Client: The target is long chain fatty acid-CoA synthetase Faa4p from Mycobacteriaceae.

Target sequence: MPTQSARTVSAQPVRSGRSIRRVVPGLTAGQCFEIEVRPEVTGWAIRIPEIGAVAHASRRAAVEIMARKYIAARTGIPLGYITVIVRD

Starting antibody Fv, numbered sequentially along each chain: VH: EVQLQQSGAELVKPGASVKLSCKASGYTSRISYAHWVKQRPGQGLEWIGLIDVGKGNTYYNEKFKTRATLTVDKSSSTAYMQLSSLTSEDSAVYYCARQDVSSTHSRNVVWGTGTTVTVSS VL: QIVLTQSPALMAASPGEKVTITCSVSSSIDSFLLHWYQQKSETSPKPWIYGGSNLFSGVPIRFSGSGSGTSYSLTISSLEAEDAATYYCQQLAQSPPTFGGGTKLEIK

The predicted pose of the binder on its target:
């Protein structure tokens, strides 16, 4: 119960810039990876400690999707099964 | 170095089930995923699903979801795939593959040797 | 689901020749979600190129990958006899992950 609220576990629809679909009850919303984000002169550096990798995004709004794409590329996990959480 | 040892060839009748195993030996990280892939001659490669070895979460290709079951035995570092209601279309080589995302090796993906399943009436 | 079409399905080339194999994807994907595998006869597939252009460890530098959107290629700058194999592309952009039908490369 630490960071996950009871509301987010109970079959909430997954929302994105595309169609909304229902998350199957009891199914974790994919593999969650923690990322660290730092501004750079030319954009944003994205550290992904769990896979020992650093990625880059040109805009802050693209950080999460770029991280997920990089993780998919390194792990073979399909993009739709990957989530990220930015560490404060 | 991580190696994946898959169970031996299977000859089965239509309608039966098989349970294939994929045992990891060598170093494995605490975060690992096991994929299962089917290969028929002339049909190429087809992804069946994956399982999070640590947590047991499973994800399936909808084509196989009603007949395939992925499980793990964490104590033996062995992933399993059970495939039921077999038909001649299921005659194939089945591979497991594991990603070891925390490995210090430059290659984080390992494929097993494959298990041949033959469904014969 | 996303369909990957490889061409040619079969080709032969002489040692020293430049070889290019293509992978056409039915809808545009980010190149970071396009992988290549090498498979030799009677063996399992080997990861070869990830993210469209990045070589896995141990892959000879004569191999390269390029492309974006719906069109990707694998190139061998100077063919070696050991490169005889079937090459598959794979996409990870949409579930289920799908593979191309393969390109079998033979040595003349």
């Amino acid at each position: 119960m630490p960071t996950q609220s009871a509301r987010t576990v109970s079959a909430q629809p997954v929302r994105s810039g595309r169609s909304i679909r229902r998350v199957v009850p009891g199914l974790t919303a994919g593999q969650c990876f923690e990322i660290e984000v730092r501004p750079e002169v030319t954009g944003w550096a994205i550290r992904i400690p769990e896979i020992g990798a650093v990625a880059h995004a040109s805009r802050r709004a693209a950080v999460e999707i770029m991280a997920r794409k990089y993780i998919a590329a390194r792990t073979g996990i399909p993009l739709g099964y990957i989530t990220v959480i930015v560490r404060d | 170095e991580v190696q994946l040892q898959q169970s031996g060839a299977e000859l089965v009748k239509p309608g039966a089930s098989v349970k294939l195993s994929c045992k990891a030996s060598g170093y494995t990280s605490r975060i690992s995923y096991a994929h299962w892939v089917k290969q028929r001659p002339g049909q190429g490669l087809e992804w069946i699903g994956l399982i999070d070895v640590g947590k047991g979460n499973t994800y399936y290709n909808e084509k196989f979801k009603t007949r395939a079951t992925l499980t793990v035995d964490k104590s033996s570092s062995t992933a399993y795939m059970q495939l039921s209601s077999l038909t001649s279309e299921d005659s194939a080589v089945y591979y497991c593959a594991r990603q070891d995302v925390s490995s210090t090796h430059s290659r984080n993906v390992v494929w097993g040797t494959g298990t041949t399943v033959t469904v014969s009436s | 689901q996303i369909v990957l079409t490889q061409s040619p399905a079969l080709m032969a080339a002489s040692p020293g020749e430049k070889v290019t194999i293509t992978c056409s994807v039915s809808s545009s994907i980010d190149s970071f979600l396009l992988h290549w595998y090498q498979q030799k006869s009677e063996t399992s597939p080997k990861p070869w190129i990830y993210g469209g252009s990045n070589l896995f460890s141990g892959v000879p530098i004569r191999f390269s990958g390029s492309g974006s959107g719906t069109s990707y290629s694998l190139t061998i700058s100077s063919l070696e006899a050991e490169d005889a194999a079937t090459y598959y592309c794979q996409q990870l952009a949409q579930s289920p992950p799908t593979f191309g039908g393969g390109t079998k490369l033979e040595i003349k």

Consultant: All structures here, and all effects of mutations on binding, are computed rather than measured.

Client: What does heavy Q99->Y do? The glutamine, in CDR-H3, rests against target T75.

Consultant: Predicted affinity increases, and this candidate becomes the template. The tyrosine covers target T75 and G76, probably because its ring offers a broader packing surface. The pose shifts, adding heavy-chain contacts with target Q31, T75 and P78, while light H35 loses its hydrogen bond to target A73.

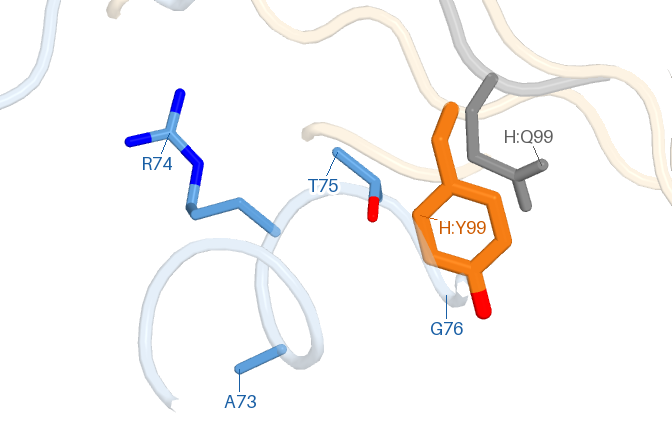
Heavy Q99->Y, with the old side chain gray, the new one orange, and target A73, R74, T75 and G76 blue. Each close-up shows one of several predicted models, with close polar atoms joined by dashes; the description keeps to bonds found in a majority of the models.

Client: What about heavy T104->E + heavy R107->P + light F32->M + light Q94->S? Neither heavy residue has a steady contact. Light F32 lies against target K69, Y70 and A73, and light Q94 grazes target P78.

Consultant: The modelled interface improves, so all four carry forward. In a shifted pose, heavy E104 and H105 make backbone hydrogen bonds with target R74, and heavy P107 packs against it. Light M32 keeps target K69 and Y70, while light S94 stays peripheral. Engaging target R74 may explain the gain, but no mutation is isolated.

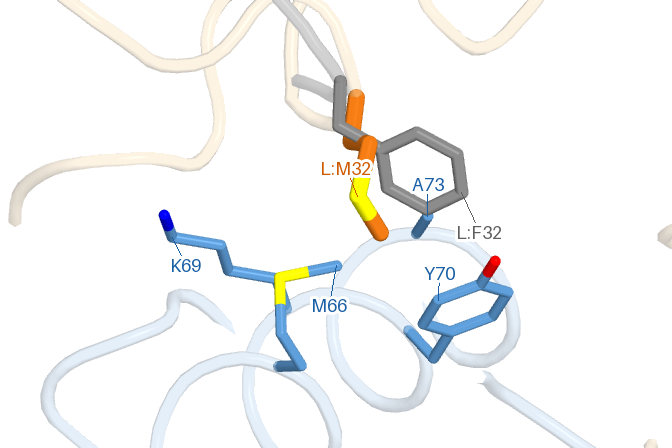
Light F32->M beside target M66, K69, Y70 and A73.

Client: And heavy Y99->N + light D30->Q? The tyrosine now touches target R74, T75 and G76, and the aspartate forms a salt bridge with target K69.

Consultant: Predicted affinity decreases sharply, and the template stands. Heavy N99 reaches only target T75, and light Q30 touches target K69 without pairing charges. The pose moves, losing hydrogen bonds to target Q31 and R74. Both mutations could contribute.

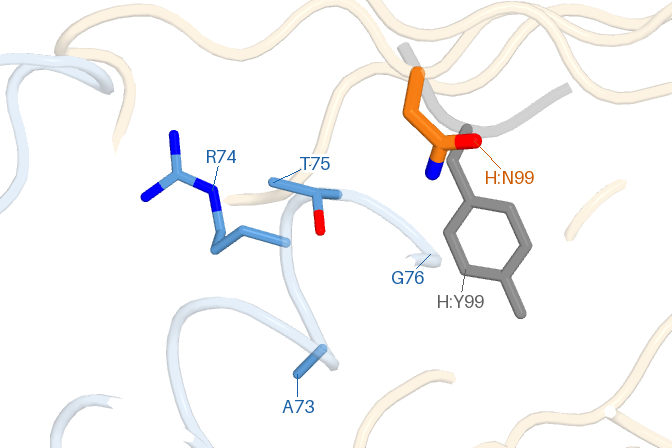
Heavy Y99->N beside target A73, R74, T75 and G76.

Client: Heavy H105 has a backbone hydrogen bond with target R74. What happens with heavy H105->D?

Consultant: Predicted affinity is about the same, so the template keeps histidine. The aspartate only brushes target Y70 and R74, and the hydrogen bond goes, along with some packing elsewhere. The contacts don't explain why this costs so little.

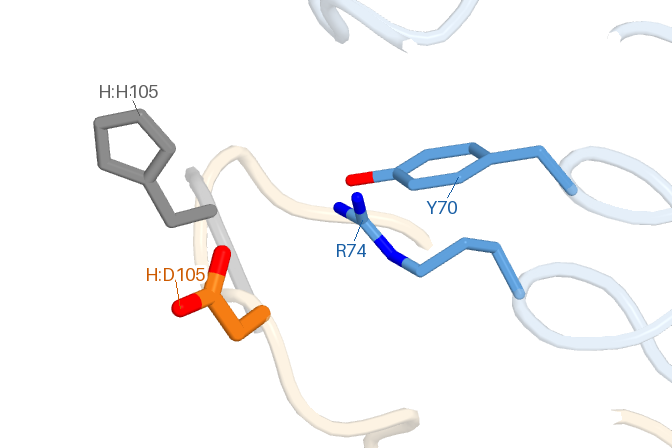
Heavy H105->D near target Y70 and R74.

Client: Consider heavy E104->D + heavy S106->K + light L92->S + light P97->V. Heavy E104 bonds with target R74, which heavy S106 skims. Light L92 touches target G76 and pairs backbones with target L79, and light P97 meets target P78.

Consultant: The modelled interface deteriorates, and none is kept. Heavy positions 104, 105 and 107 lose their hold on target R74, and heavy K106 remains marginal. Light S92 keeps the backbone bond but not the packing, while light V97 still meets target P78. The losses around target R74 and G76 are plausible causes.

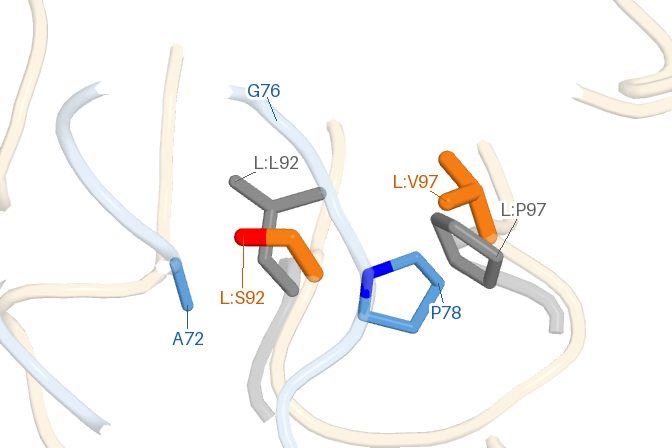
Light L92->S + light P97->V with target A72, G76 and P78.

Client: How does heavy Y99->D fare, replacing the ring that lies along target R74, T75 and G76?

Consultant: There is a large decrease in predicted affinity, so tyrosine stays. The aspartate hardly reaches target T75, the pose shifts, and heavy H105 loses its bond with target R74. A short, charged side chain probably cannot replace the ring's packing and is costly to shield from water.

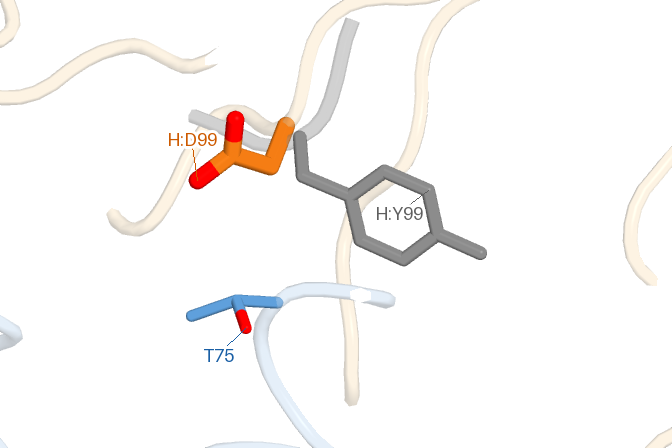
Heavy Y99->D near target T75, with the old binder laid onto the new pose.

Client: What of heavy I31->K + heavy S106->E? The isoleucine sits against target E50, and the serine just reaches target R74.

Consultant: Predicted affinity increases, making this the template. Heavy K31 still touches target E50, while heavy E106 has no steady partner. Lysine plausibly suits an acidic neighbour better, and later models show a salt bridge there, but the pair's effects aren't separated.

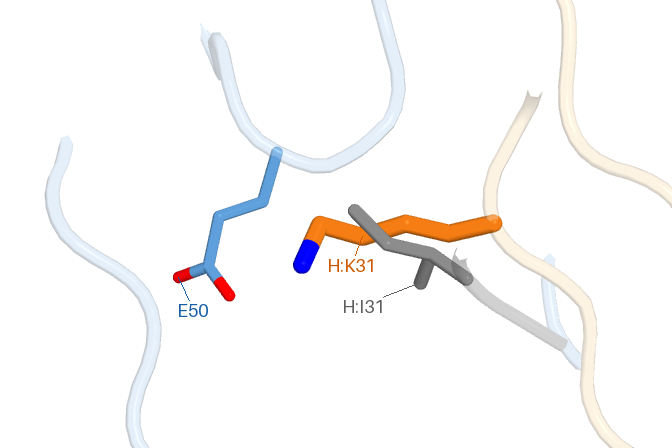
Heavy I31->K beside target E50.

Client: In CDR-H2, heavy D52 hydrogen-bonds to target Q31. What follows from heavy D52->P?

Consultant: The modelled interface deteriorates, leaving the template as it is. Proline makes only glancing contact with target Q31. Heavy N57 gains a bond to that glutamine, but heavy Y59 loses one, and heavy K55 loses a salt bridge with target E50. Removing the carboxylate likely disrupts this polar network.

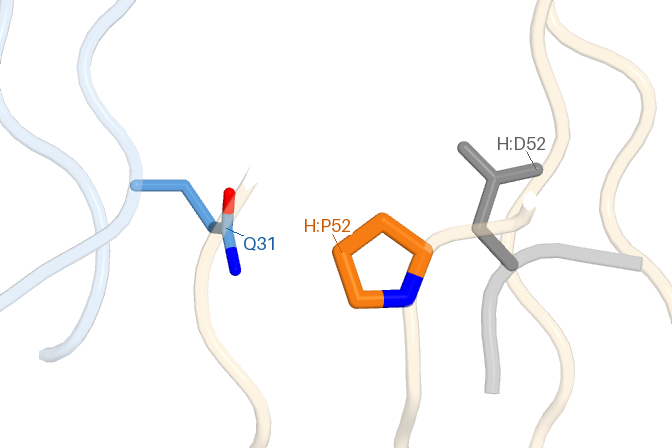
Heavy D52->P beside target Q31.

Client: And heavy S102->M, where the serine makes a backbone hydrogen bond with target R74?

Consultant: Predicted affinity holds roughly level, and the mutation isn't adopted. Methionine grazes target I51 and R74 without the bond. Neighbouring loop residues may hold the arginine well enough.

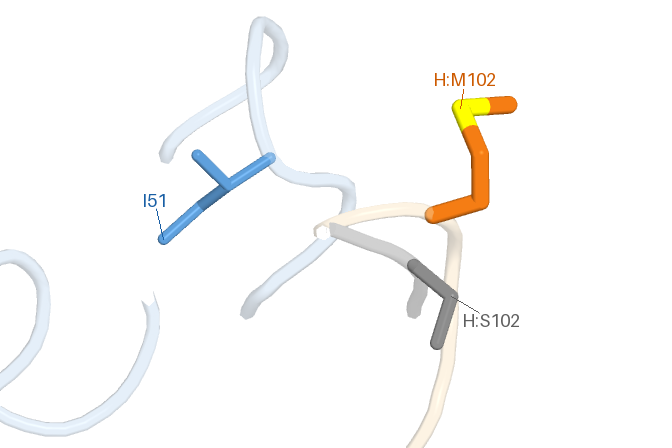
Heavy S102->M near target I51, with the old binder laid onto the new pose.

Client: What does heavy D52->G do, given the aspartate's hydrogen bond to target Q31?

Consultant: It decreases predicted affinity, so aspartate remains. Glycine makes no lasting contact, and heavy Y59 again loses a bond to target Q31. Since rigid proline and flexible glycine both fall short, the missing polar side chain is the likelier cause.

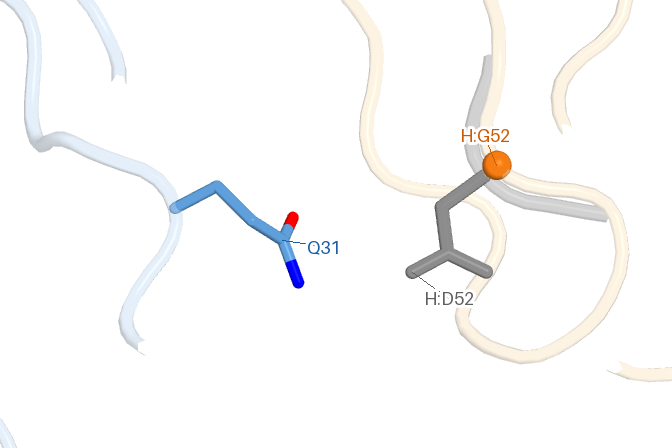
Heavy D52->G beside target Q31.

Client: Heavy Y33, in CDR-H1, lies against target T75 and I77. How about heavy Y33->W?

Consultant: The modelled interface improves, and tryptophan joins the template. It keeps both contacts, adds target F33 and hydrogen-bonds to target Q31. The larger ring with its NH donor seems to suit this hydrophobic patch with a polar edge, outweighing the loss of heavy K55's salt bridge and heavy Y59's bond to the target Q31 backbone.

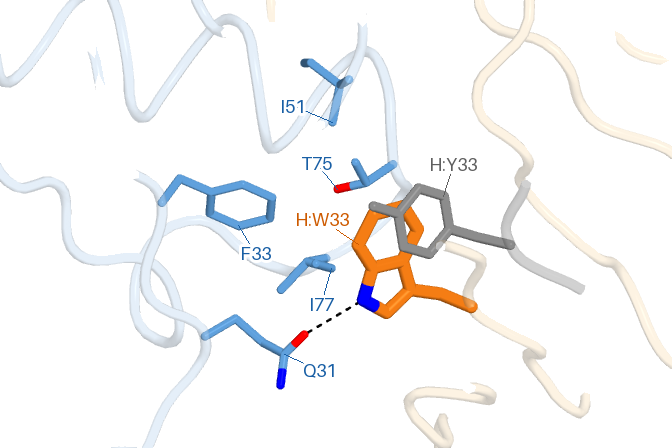
Heavy Y33->W among target Q31, F33, I51, T75 and I77.

Client: And light M32->E? The methionine rests on target K69 and Y70, in a helix.

Consultant: Predicted affinity decreases, so methionine is retained. Glutamate gives up both contacts and only skims target A73, while heavy-chain contacts around target Q31 and E50 rearrange. Despite the nearby lysine, this spot appears to prefer nonpolar packing to a negative charge.

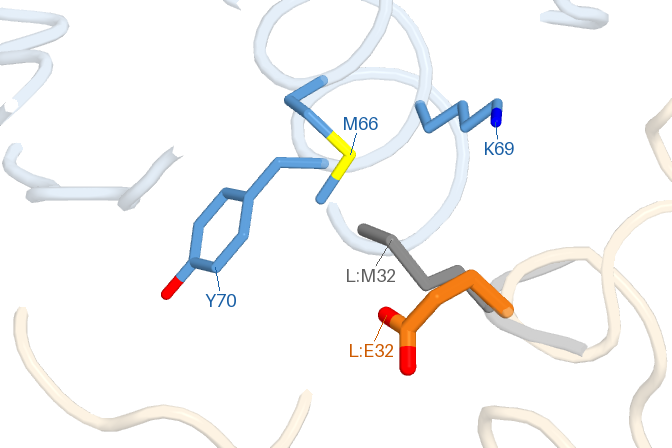
Light M32->E beside target M66, K69 and Y70.

Client: What about heavy W33->Y + light A93->Q? The tryptophan engages target Q31, F33, T75 and I77, and the alanine brushes target L79.

Consultant: The modelled interface deteriorates, and the candidate is dropped. Tyrosine loses target Q31 and F33, while light Q93 only grazes target L79 and G80. That fits the earlier gain from tryptophan, though the light mutation may also matter.

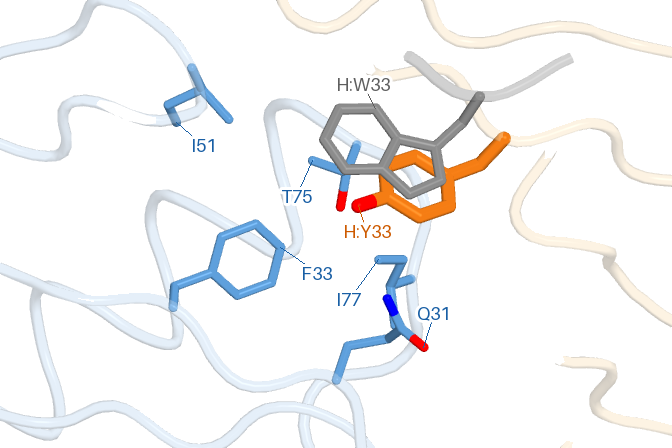
Heavy W33->Y among target Q31, F33, I51, T75 and I77.

Client: Heavy K55 currently has no steady target contact. What comes of heavy K55->N?

Consultant: Predicted affinity is essentially unchanged, and the template stays. Asparagine finds no partner either, which probably explains the indifference.

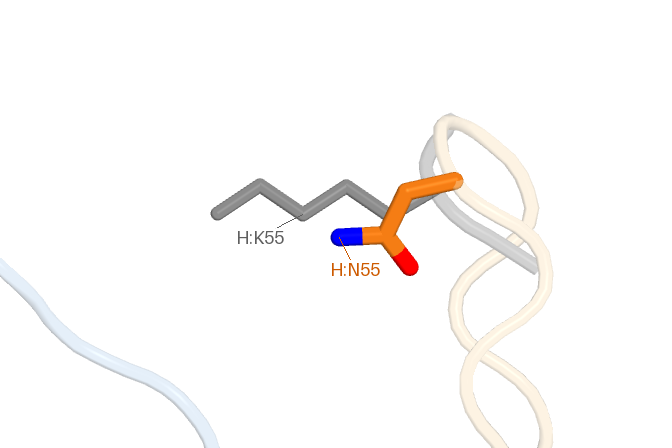
Heavy K55->N, with no target residue close enough to draw.

Client: Take heavy L50->V + heavy Y99->L + light L92->S + light S94->I. Heavy L50 skims target I77 and P78, and heavy Y99 covers target T75 and G76. Light L92 engages target G76 and L79, and light S94 grazes target P78.

Consultant: The modelled interface deteriorates severely, and nothing carries forward. The antibody can't be placed reliably, so its new contacts are unknown. Shrinking two side chains that meet target G76 might be responsible, but that is conjecture.

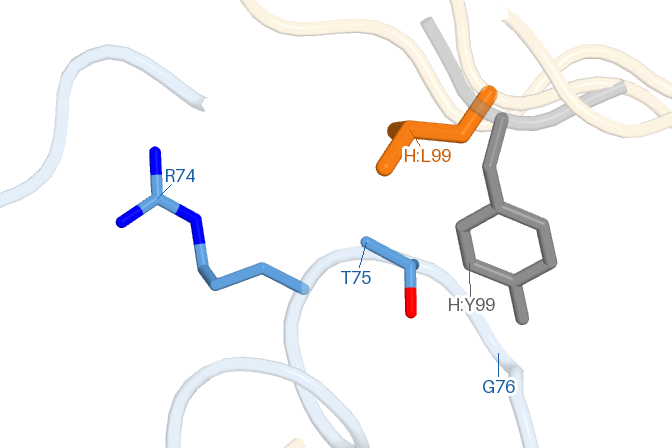
Heavy Y99->L near target R74, T75 and G76, with the candidate laid onto the template's pose.

Client: And heavy W33->Y + heavy D52->V + heavy E104->D + heavy E106->K? The first two bond to target Q31, with the tryptophan also covering target F33, T75 and I77. Heavy E104 bonds with target R74, which heavy E106 brushes.

Consultant: Predicted affinity decreases steeply, and the template holds. Heavy Y33 keeps the packing but bonds to target E50 instead. Heavy V52 and D104 have no stable contacts, and heavy K106 stays marginal. Loosening the hold on target Q31 and R74 together probably compounds the damage.

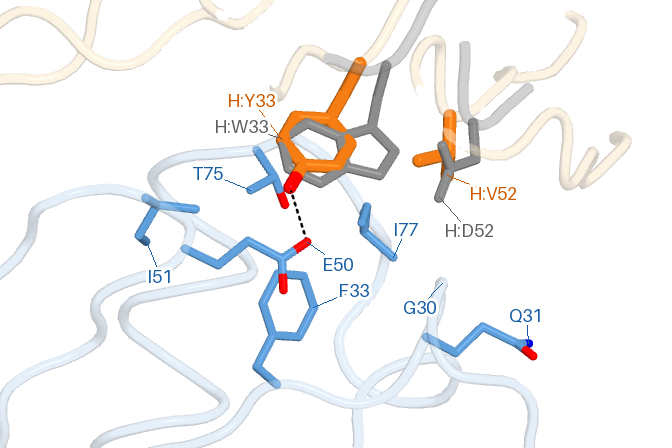
Heavy W33->Y + heavy D52->V with target G30, Q31, F33, E50, I51, T75 and I77.

Client: Which design comes out best overall?

Consultant: It carries heavy I31->K + Y33->W + Q99->Y + T104->E + S106->E + R107->P and light F32->M + Q94->S. Its predicted affinity is far above the starting design's, and its interface is modelled with confidence.

Its sequence: VH: EVQLQQSGAELVKPGASVKLSCKASGYTSRKSWAHWVKQRPGQGLEWIGLIDVGKGNTYYNEKFKTRATLTVDKSSSTAYMQLSSLTSEDSAVYYCARYDVSSEHEPNVVWGTGTTVTVSS VL: QIVLTQSPALMAASPGEKVTITCSVSSSIDSMLLHWYQQKSETSPKPWIYGGSNLFSGVPIRFSGSGSGTSYSLTISSLEAEDAATYYCQQLASSPPTFGGGTKLEIK

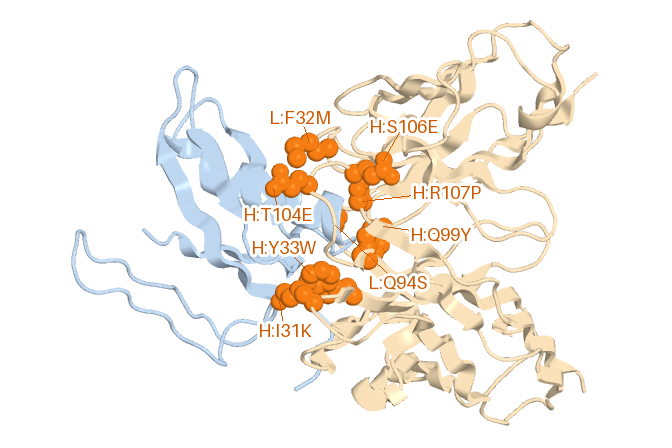
The whole final complex, with the target pale blue, the binder pale orange and side chains that differ from the start as orange spheres.

Client: So what does this target want from a binder?

Consultant: The predictions most clearly favor tryptophan at heavy 33 against target Q31, F33, T75 and I77, tyrosine at heavy 99 over target T75 and G76, and aspartate at heavy 52 bonding to target Q31. At light 32, they favor a nonpolar side chain such as methionine against target K69 and Y70.

With less certainty, because these mutations come in groups, they favor lysine at heavy 31 facing target E50, aspartate at light 30 facing target K69, and heavy E104 and P107 holding target R74. Light L92, S95 and P97 complete the modelled interface along target G76, P78, L79 and Y81.

Heavy 55, 102 and 105 each tolerate the one replacement tried. The predictions argue against short polar residues at heavy 99, proline or glycine at heavy 52, and glutamate at light 32.